Student: The target is a globin domain-containing protein from Cytophagales: MTFHQIQLIKGSYQLVAALPAEAVGQLFYDRLFTTAPEVRPLFSRTSVPEQSRKLLATLTYVITRLDQLDSVVADVEALARRHVRYGVQEHHYDAVGQALLWTLEQGLGKAWTPEVQAAWQACYTLLSGAMLDATQRPEHLPSHTPH

The starting binder is a 76-residue minibinder: SSSTRRRIVAIMALFLLFGFQLYDVIRRRKGGPLVRFLESLLEIEEEEIEDFSEEEKELVRNAQEQMREIIRLARQ

Modelled complex:
Amino acid sequence: MTFHQIQLIKGSYQLVAALPAEAVGQLFYDRLFTTAPEVRPLFSRTSVPEQSRKLLATLTYVITRLDQLDSVVADVEALARRHVRYGVQEHHYDAVGQALLWTLEQGLGKAWTPEVQAAWQACYTLLSGAMLDATQRPEHLPSHTPH
Amino acid sequence: SSSTRRRIVAIMALFLLFGFQLYDVIRRRKGGPLVRFLESLLEIEEEEIEDFSEEEKELVRNAQEQMREIIRLARQ
Repeated sequence: MTFHQIQLIKGSYQLVAALPAEAVGQLFYDRLFTTAPEVRPLFSRTSVPEQSRKLLATLTYVITRLDQLDSVVADVEALARRHVRYGVQEHHYDAVGQALLWTLEQGLGKAWTPEVQAAWQACYTLLSGAMLDATQRPEHLPSHTPH
Repeated sequence: SSSTRRRIVAIMALFLLFGFQLYDVIRRRKGGPLVRFLESLLEIEEEEIEDFSEEEKELVRNAQEQMREIIRLARQ
């Protein structure tokens, strides 16, 4: 993911972050539950407004630190590339990624250009791949020490 | 330790964004390595993140809460 792509993501996310968090979250969870109803039980104890606030807080944290998180992700990606894992798990993230990209498209309107879309797709692919690699390499996790 | 903090927070943030799909994998496959992965992240205690920012502590706590829910549902 290039520096230009990171700037496109940060710029477009500022527009989404100016929208009411509950409205953005409603779009995302409505889409997610329509396409992947099997995930509904994970939210049976938490209201959609509360989950929306948490979603947007997490997105804000990630996007504002994307250059720092990109460095951590790059280290994990380099390891995964040696095992040809990059992009392998697209089906596992398809419903979540589709809901996220669809929600961004609705929120951004005319600002959802092909270049912005490509940047968000690259970001999603990289971050979801890093998550999957972390689940397959537990020895790289801080399991019981501060280091 | 700055590298360790960034790695913990990155993993927790990525889990909050993408962890929902792990639930389906755990449920279908009995989830041994994935459950062990979640359990290792649940072993991170408040004392170990005491010097994180309040934003980072909240992120870790939220991720751990969802990990517990995934494990609970997967064991039903």

Where do they meet?

Tutor: The binder's first helix lies against a largely hydrophobic, helical site that includes target L42, T58, L59, Y61, L127 and M131. Its second helix reaches target T135, and its third meets target Y61, R65 and R45. All structures and binding effects here are computed, not measured in a laboratory. Each variant makes swaps in the binder and is compared with the parent, the best design so far.

Student: Binder F15 in helix 1 rests on target M131, while E55 in helix 3 touches target Y61 and salt-bridges to R65. Would F15Y with E55P help or hurt?

Tutor: Hurt badly, by prediction. No reliable complex emerges. Proline removes the charge and may disrupt the helix, while tyrosine adds a hydroxyl near a greasy surface; either could be responsible.

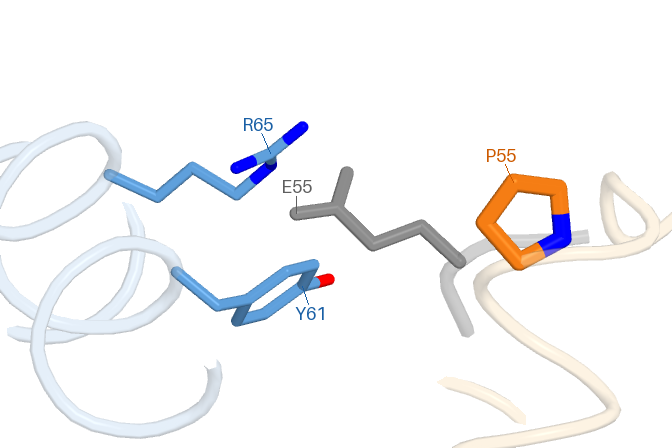
E55P laid onto the parent's pose near target Y61 and R65, with the old side chain gray, the new one orange and target residues blue. Each close-up shows one of several predicted models, with close polar atoms joined by dashes; the text follows the consensus of the predictions, so the two can differ.

Student: In helix 1, I11 touches target L141, and L17 touches target T58, L59 and V62. What do I11Y and L17I do to affinity?

Tutor: Nothing meaningful, as modelled, so the parent stays. Isoleucine keeps leucine's partners. Tyrosine reaches target M131 and A134 and hydrogen-bonds to T135, but contacts lost elsewhere may offset that.

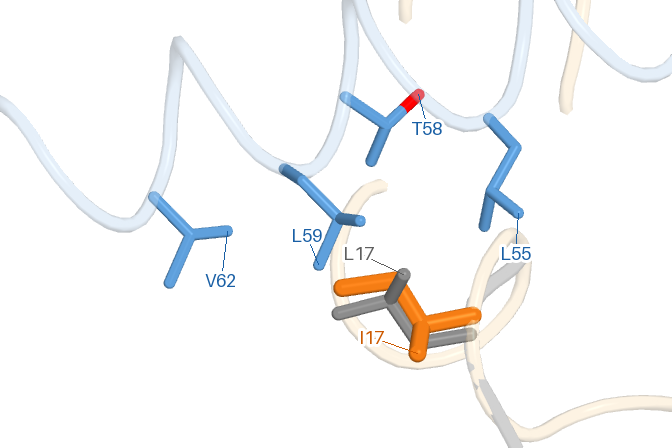
L17I with target L55, T58, L59 and V62.

Student: Also in helix 1, V9 leans on target Y61, and Q21 grazes target Y93, D94 and Y124. Should I prioritize V9I with Q21F?

Tutor: No, predicted binding falls sharply, and the binder finds no convincing position. Both swaps add bulk, so crowding is plausible at either spot.

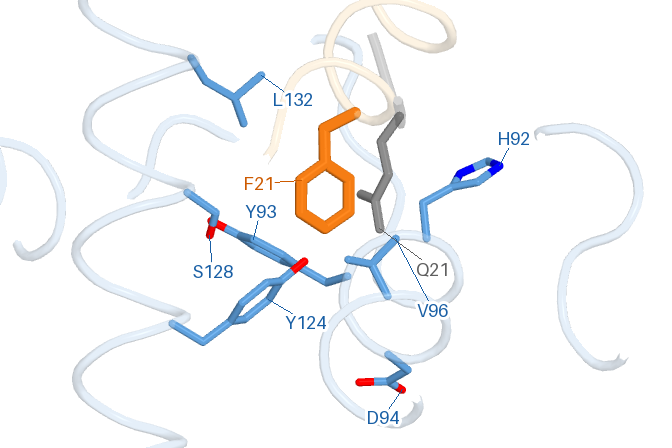
Q21F among target Y93, D94, V96 and Y124.

Student: Tell me whether V9A alone, at that contact with target Y61, binds better or worse than the parent.

Tutor: Much worse, the prediction says, with no dependable pose. Alanine probably falls short of the ring that valine covers.

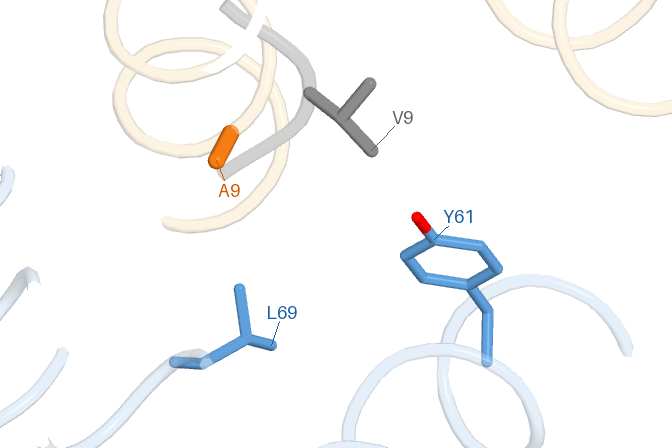
V9A laid onto the parent's pose beside target Y61 and L69.

Student: F20 in helix 1 nestles among target L32, L42, F43 and V96, and E56 in helix 3 hydrogen-bonds to target Y61. Where does F20M with E56K stand?

Tutor: Far behind the parent in predicted binding, without a credible complex. Flexible methionine may fit the pocket poorly, or reversing a charge near target R65 may be costly.

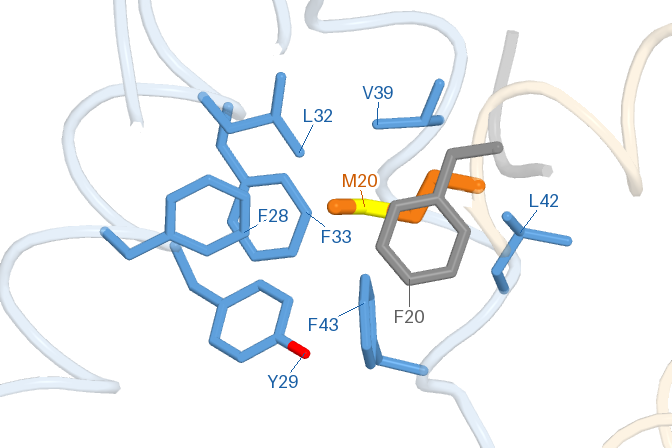
F20M near target L32, V39, L42 and F43.

Student: Would F20P, in that same pocket, help or hurt alongside D24L? D24, further along helix 1, has no lasting target contact.

Tutor: Help, by prediction, and this becomes the parent. The pose shifts: proline keeps target L42, F43 and V96, while leucine reaches target E38, V39 and Y93. Replacing an acid near target E38 with a hydrophobic group could explain the gain, though neither swap is isolated. An aromatic ring at 20 seems dispensable here.

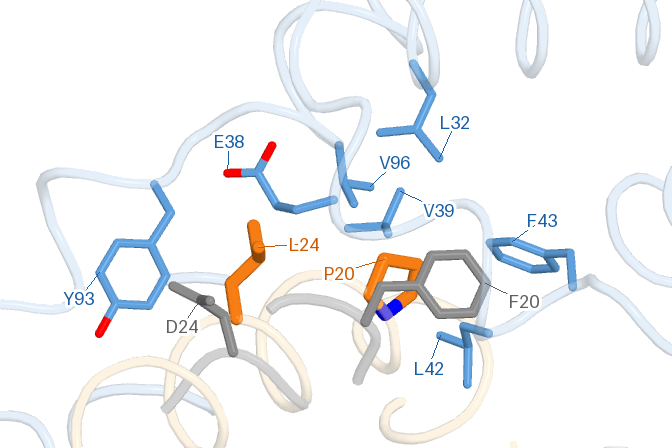
F20P and D24L with target E38, V39, L42, F43, Y93 and V96.

Student: In this parent's helix 1, R7 salt-bridges to target D75 and R29 lies against target Y86. What do R7I and R29F do to affinity?

Tutor: They lower the predicted affinity, so neither is kept. Isoleucine only brushes target V72, and phenylalanine finds no stable partner. Losing the arginines' contacts probably outweighs what forms elsewhere.

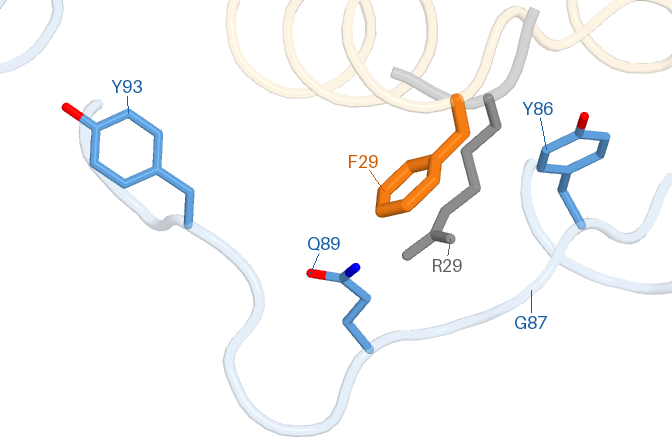
R29F near target Y86, G87, Q89 and Y93.

Student: F37 in helix 2 now sits against target L79, A80 and H83. Should I prioritize F37K?

Tutor: Yes, predicted binding rises, and it joins the parent. The pose shifts again, putting lysine against target T135, while binder I8, L14 and F15 gain target P142, A130 and A134, respectively. Removing the ring may let helix 1 settle more favorably, even though binder R7 loses its salt bridge.

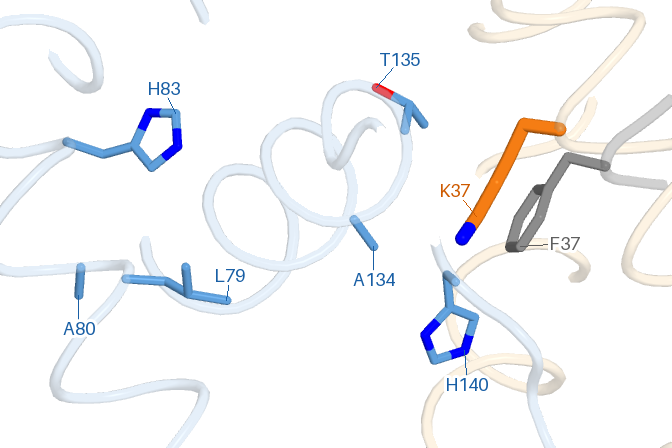
F37K with target L79, A80, H83, A134 and T135.

Student: In helix 1, A10 touches target V72, and V25 has no regular partner. Tell me whether A10F with V25Q binds better or worse.

Tutor: Better, as computed, so both carry forward. Phenylalanine spreads across target V62, R65, L69, V72 and L127, while glutamine just skims target L132. Filling a mostly hydrophobic hollow is the likelier explanation, although the swaps come together. Binder R7 also gains a hydrogen bond to the backbone of target S71.

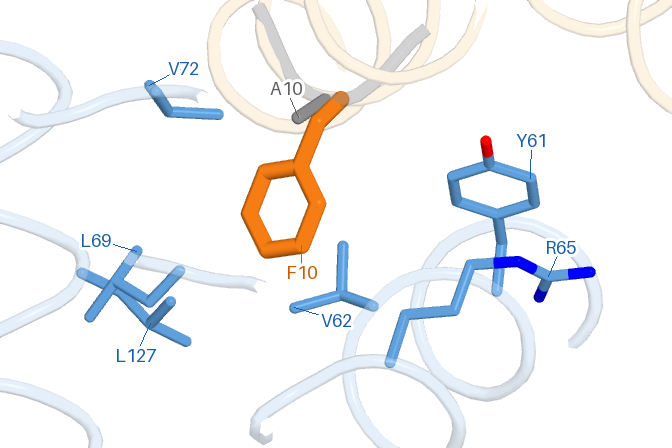
A10F among target V62, R65, L69, V72 and L127.

Student: L22 in helix 1 rests on target M131, while E58 in helix 3 makes no consistent contact. Where does L22A with E58D stand?

Tutor: Far behind in the predictions, with no trustworthy pose. Alanine may uncover target M131, and aspartate suits a helix less well than glutamate.

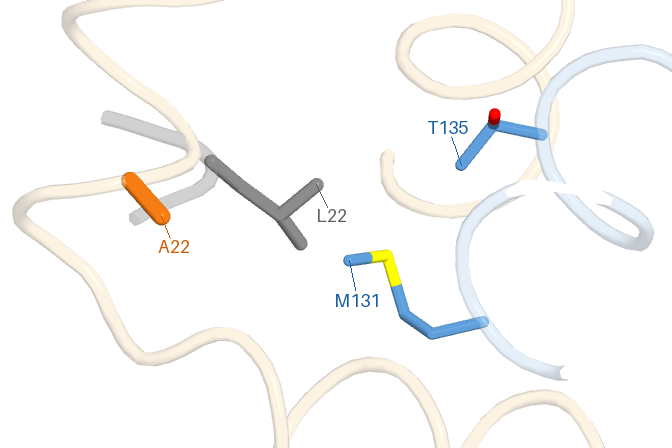
L22A laid onto the parent's pose near target M131 and T135.

Student: Binder R7 hydrogen-bonds to the backbone of target S71 and V72, and L17 touches target L59. Would R7Y with L17K help or hurt?

Tutor: They are predicted to hurt greatly, leaving no clear docking position. Tyrosine cannot copy arginine's hydrogen bonding, and lysine brings charge to a hydrophobic spot. Either could suffice.

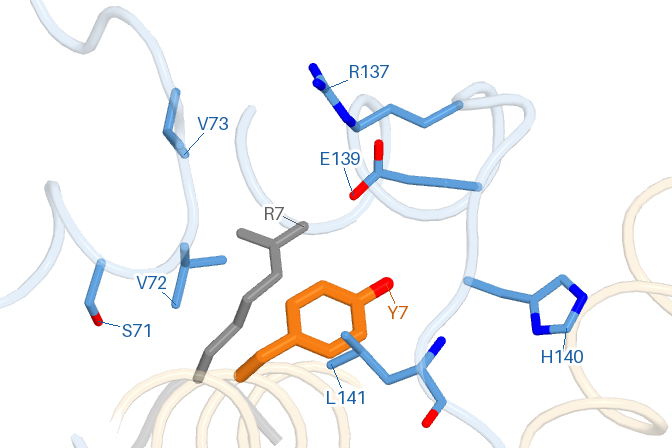
R7Y laid onto the parent's pose near target S71, V72 and R137.

Student: What does L17N alone, at that contact with target L59, do to affinity?

Tutor: It lowers modelled affinity steeply, and no reliable complex forms. With isoleucine tolerated in an earlier pair, this position appears to need a nonpolar side chain.

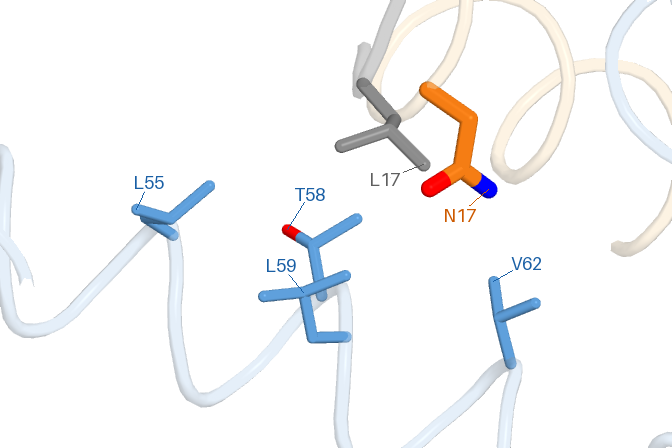
L17N laid onto the parent's pose by target L55, T58, L59 and V62.

Student: In helix 3, E56 now just grazes target Y61, and N62 touches target K54. Should I prioritize E56L with N62Y?

Tutor: No, predicted binding falls. Leucine settles on target Y61 and tyrosine keeps K54, but binder R7, I11 and R27 lose contacts. Local gains may come at the expense of helix 1's fit.

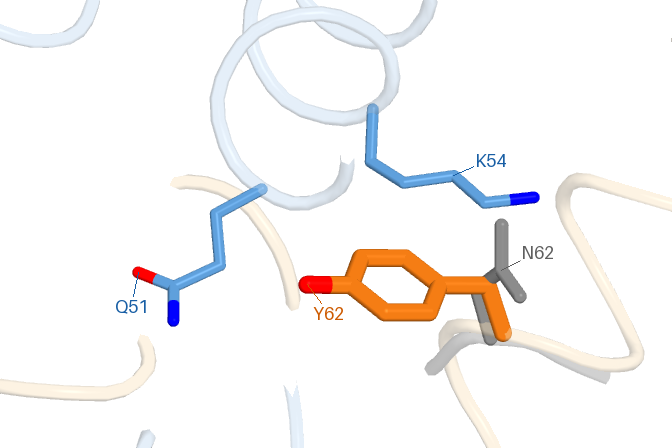
N62Y beside target Q51 and K54.

Student: Binder Q21 now lies against target D94. Tell me whether Q21A binds better or worse.

Tutor: Neither; predicted binding looks about equal, and the parent stays. Alanine lightly touches target V96, so glutamine's contact probably contributes little.

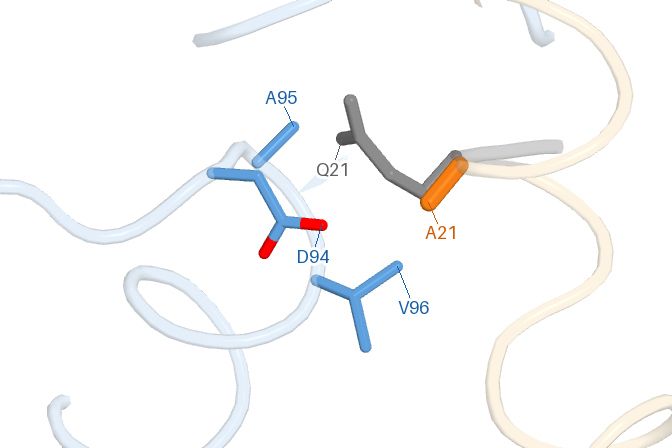
Q21A near target D94, A95 and V96.

Student: Binder E56 still skims target Y61, and E58 has no steady partner. Where does E56D with E58K stand?

Tutor: Far behind, by prediction, with no convincing pose. Such sparse contacts don't explain the drop.

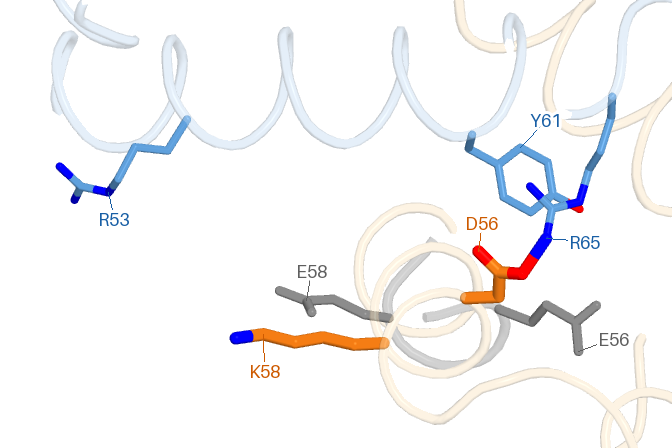
E56D and E58K with target R53, Y61 and R65.

Student: In helix 1, A13 brushes target T58, Y61 and V62, and L14 lies on target L127, A130 and M131. Would A13H with L14Y help or hurt?

Tutor: Hurt severely, as modelled; no dependable complex appears. Both introduce larger, more polar rings where space is probably tight.

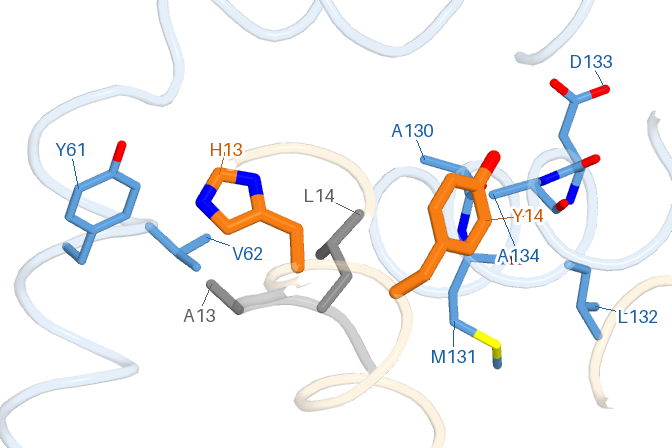
L14Y and A13H laid onto the parent's pose near target Y61, V62, A130 and M131.

Student: In helix 1, R7 bonds to the backbone of target S71 and V72, and R28 salt-bridges to target E38. What do R7K and R28T do to affinity?

Tutor: They lower predicted affinity greatly. Lysine only grazes target V72, threonine has no lasting partner, and binder I8 and I11 lose contacts. Positive charge alone may not replace arginine at 7, but the missing salt bridge could matter as much.

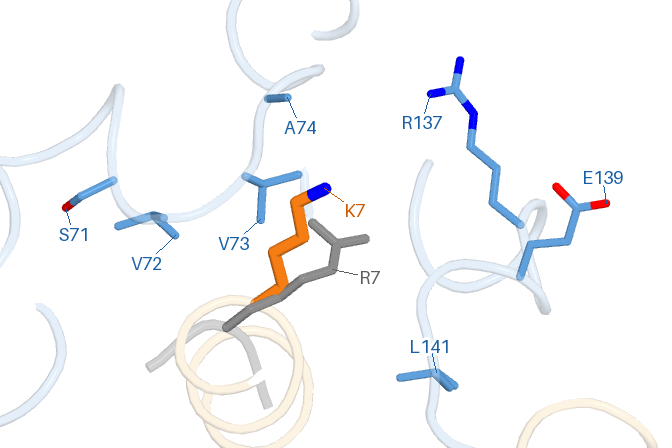
R7K near target S71, V72 and R137.

Student: Which design comes out best overall?

Tutor: The parent carrying A10F, F20P, D24L, V25Q and F37K, which is predicted to bind far better than the start, with a confidently modelled interface: SSSTRRRIVFIMALFLLFGPQLYLQIRRRKGGPLVRKLESLLEIEEEEIEDFSEEEKELVRNAQEQMREIIRLARQ

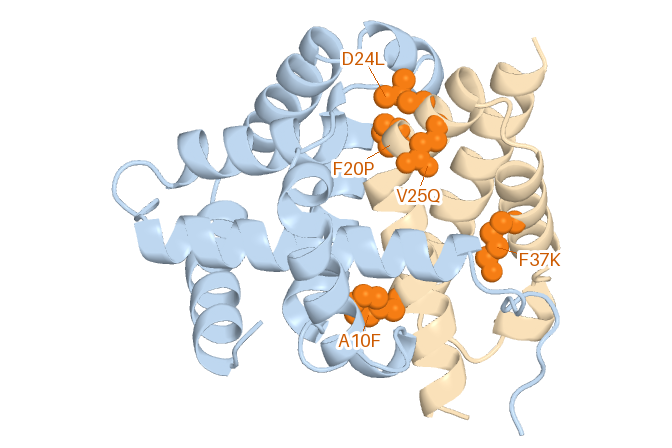
The final complex, with the target pale blue, the binder pale orange and side chains that differ from the start as orange spheres.

Student: So what does this target want from a binder?

Tutor: The predictions favor a hydrophobic face on helix 1: V9 on target Y61, F10 between target V62 and L127, L17 on target L59, and L14, F15, F18 and L22 around target M131. Binder P20 and L24, introduced together, cover the patch around target V39 and L42.

Around that face, they favor lysine over phenylalanine at binder 37, and retaining arginines at 7 and 28 for the target's S71 backbone and E38. In helix 3, binder E55, E65 and E69 pair with target R65, K54 and R45, respectively. Binder position 21 accepts alanine.

The clearest things to avoid are alanine at 9 and a polar residue at 17. Rings at 13 and 14, a smaller residue at 22, proline at 55 and changes at 56 or 58 also look unfavorable, though that evidence comes only from paired swaps.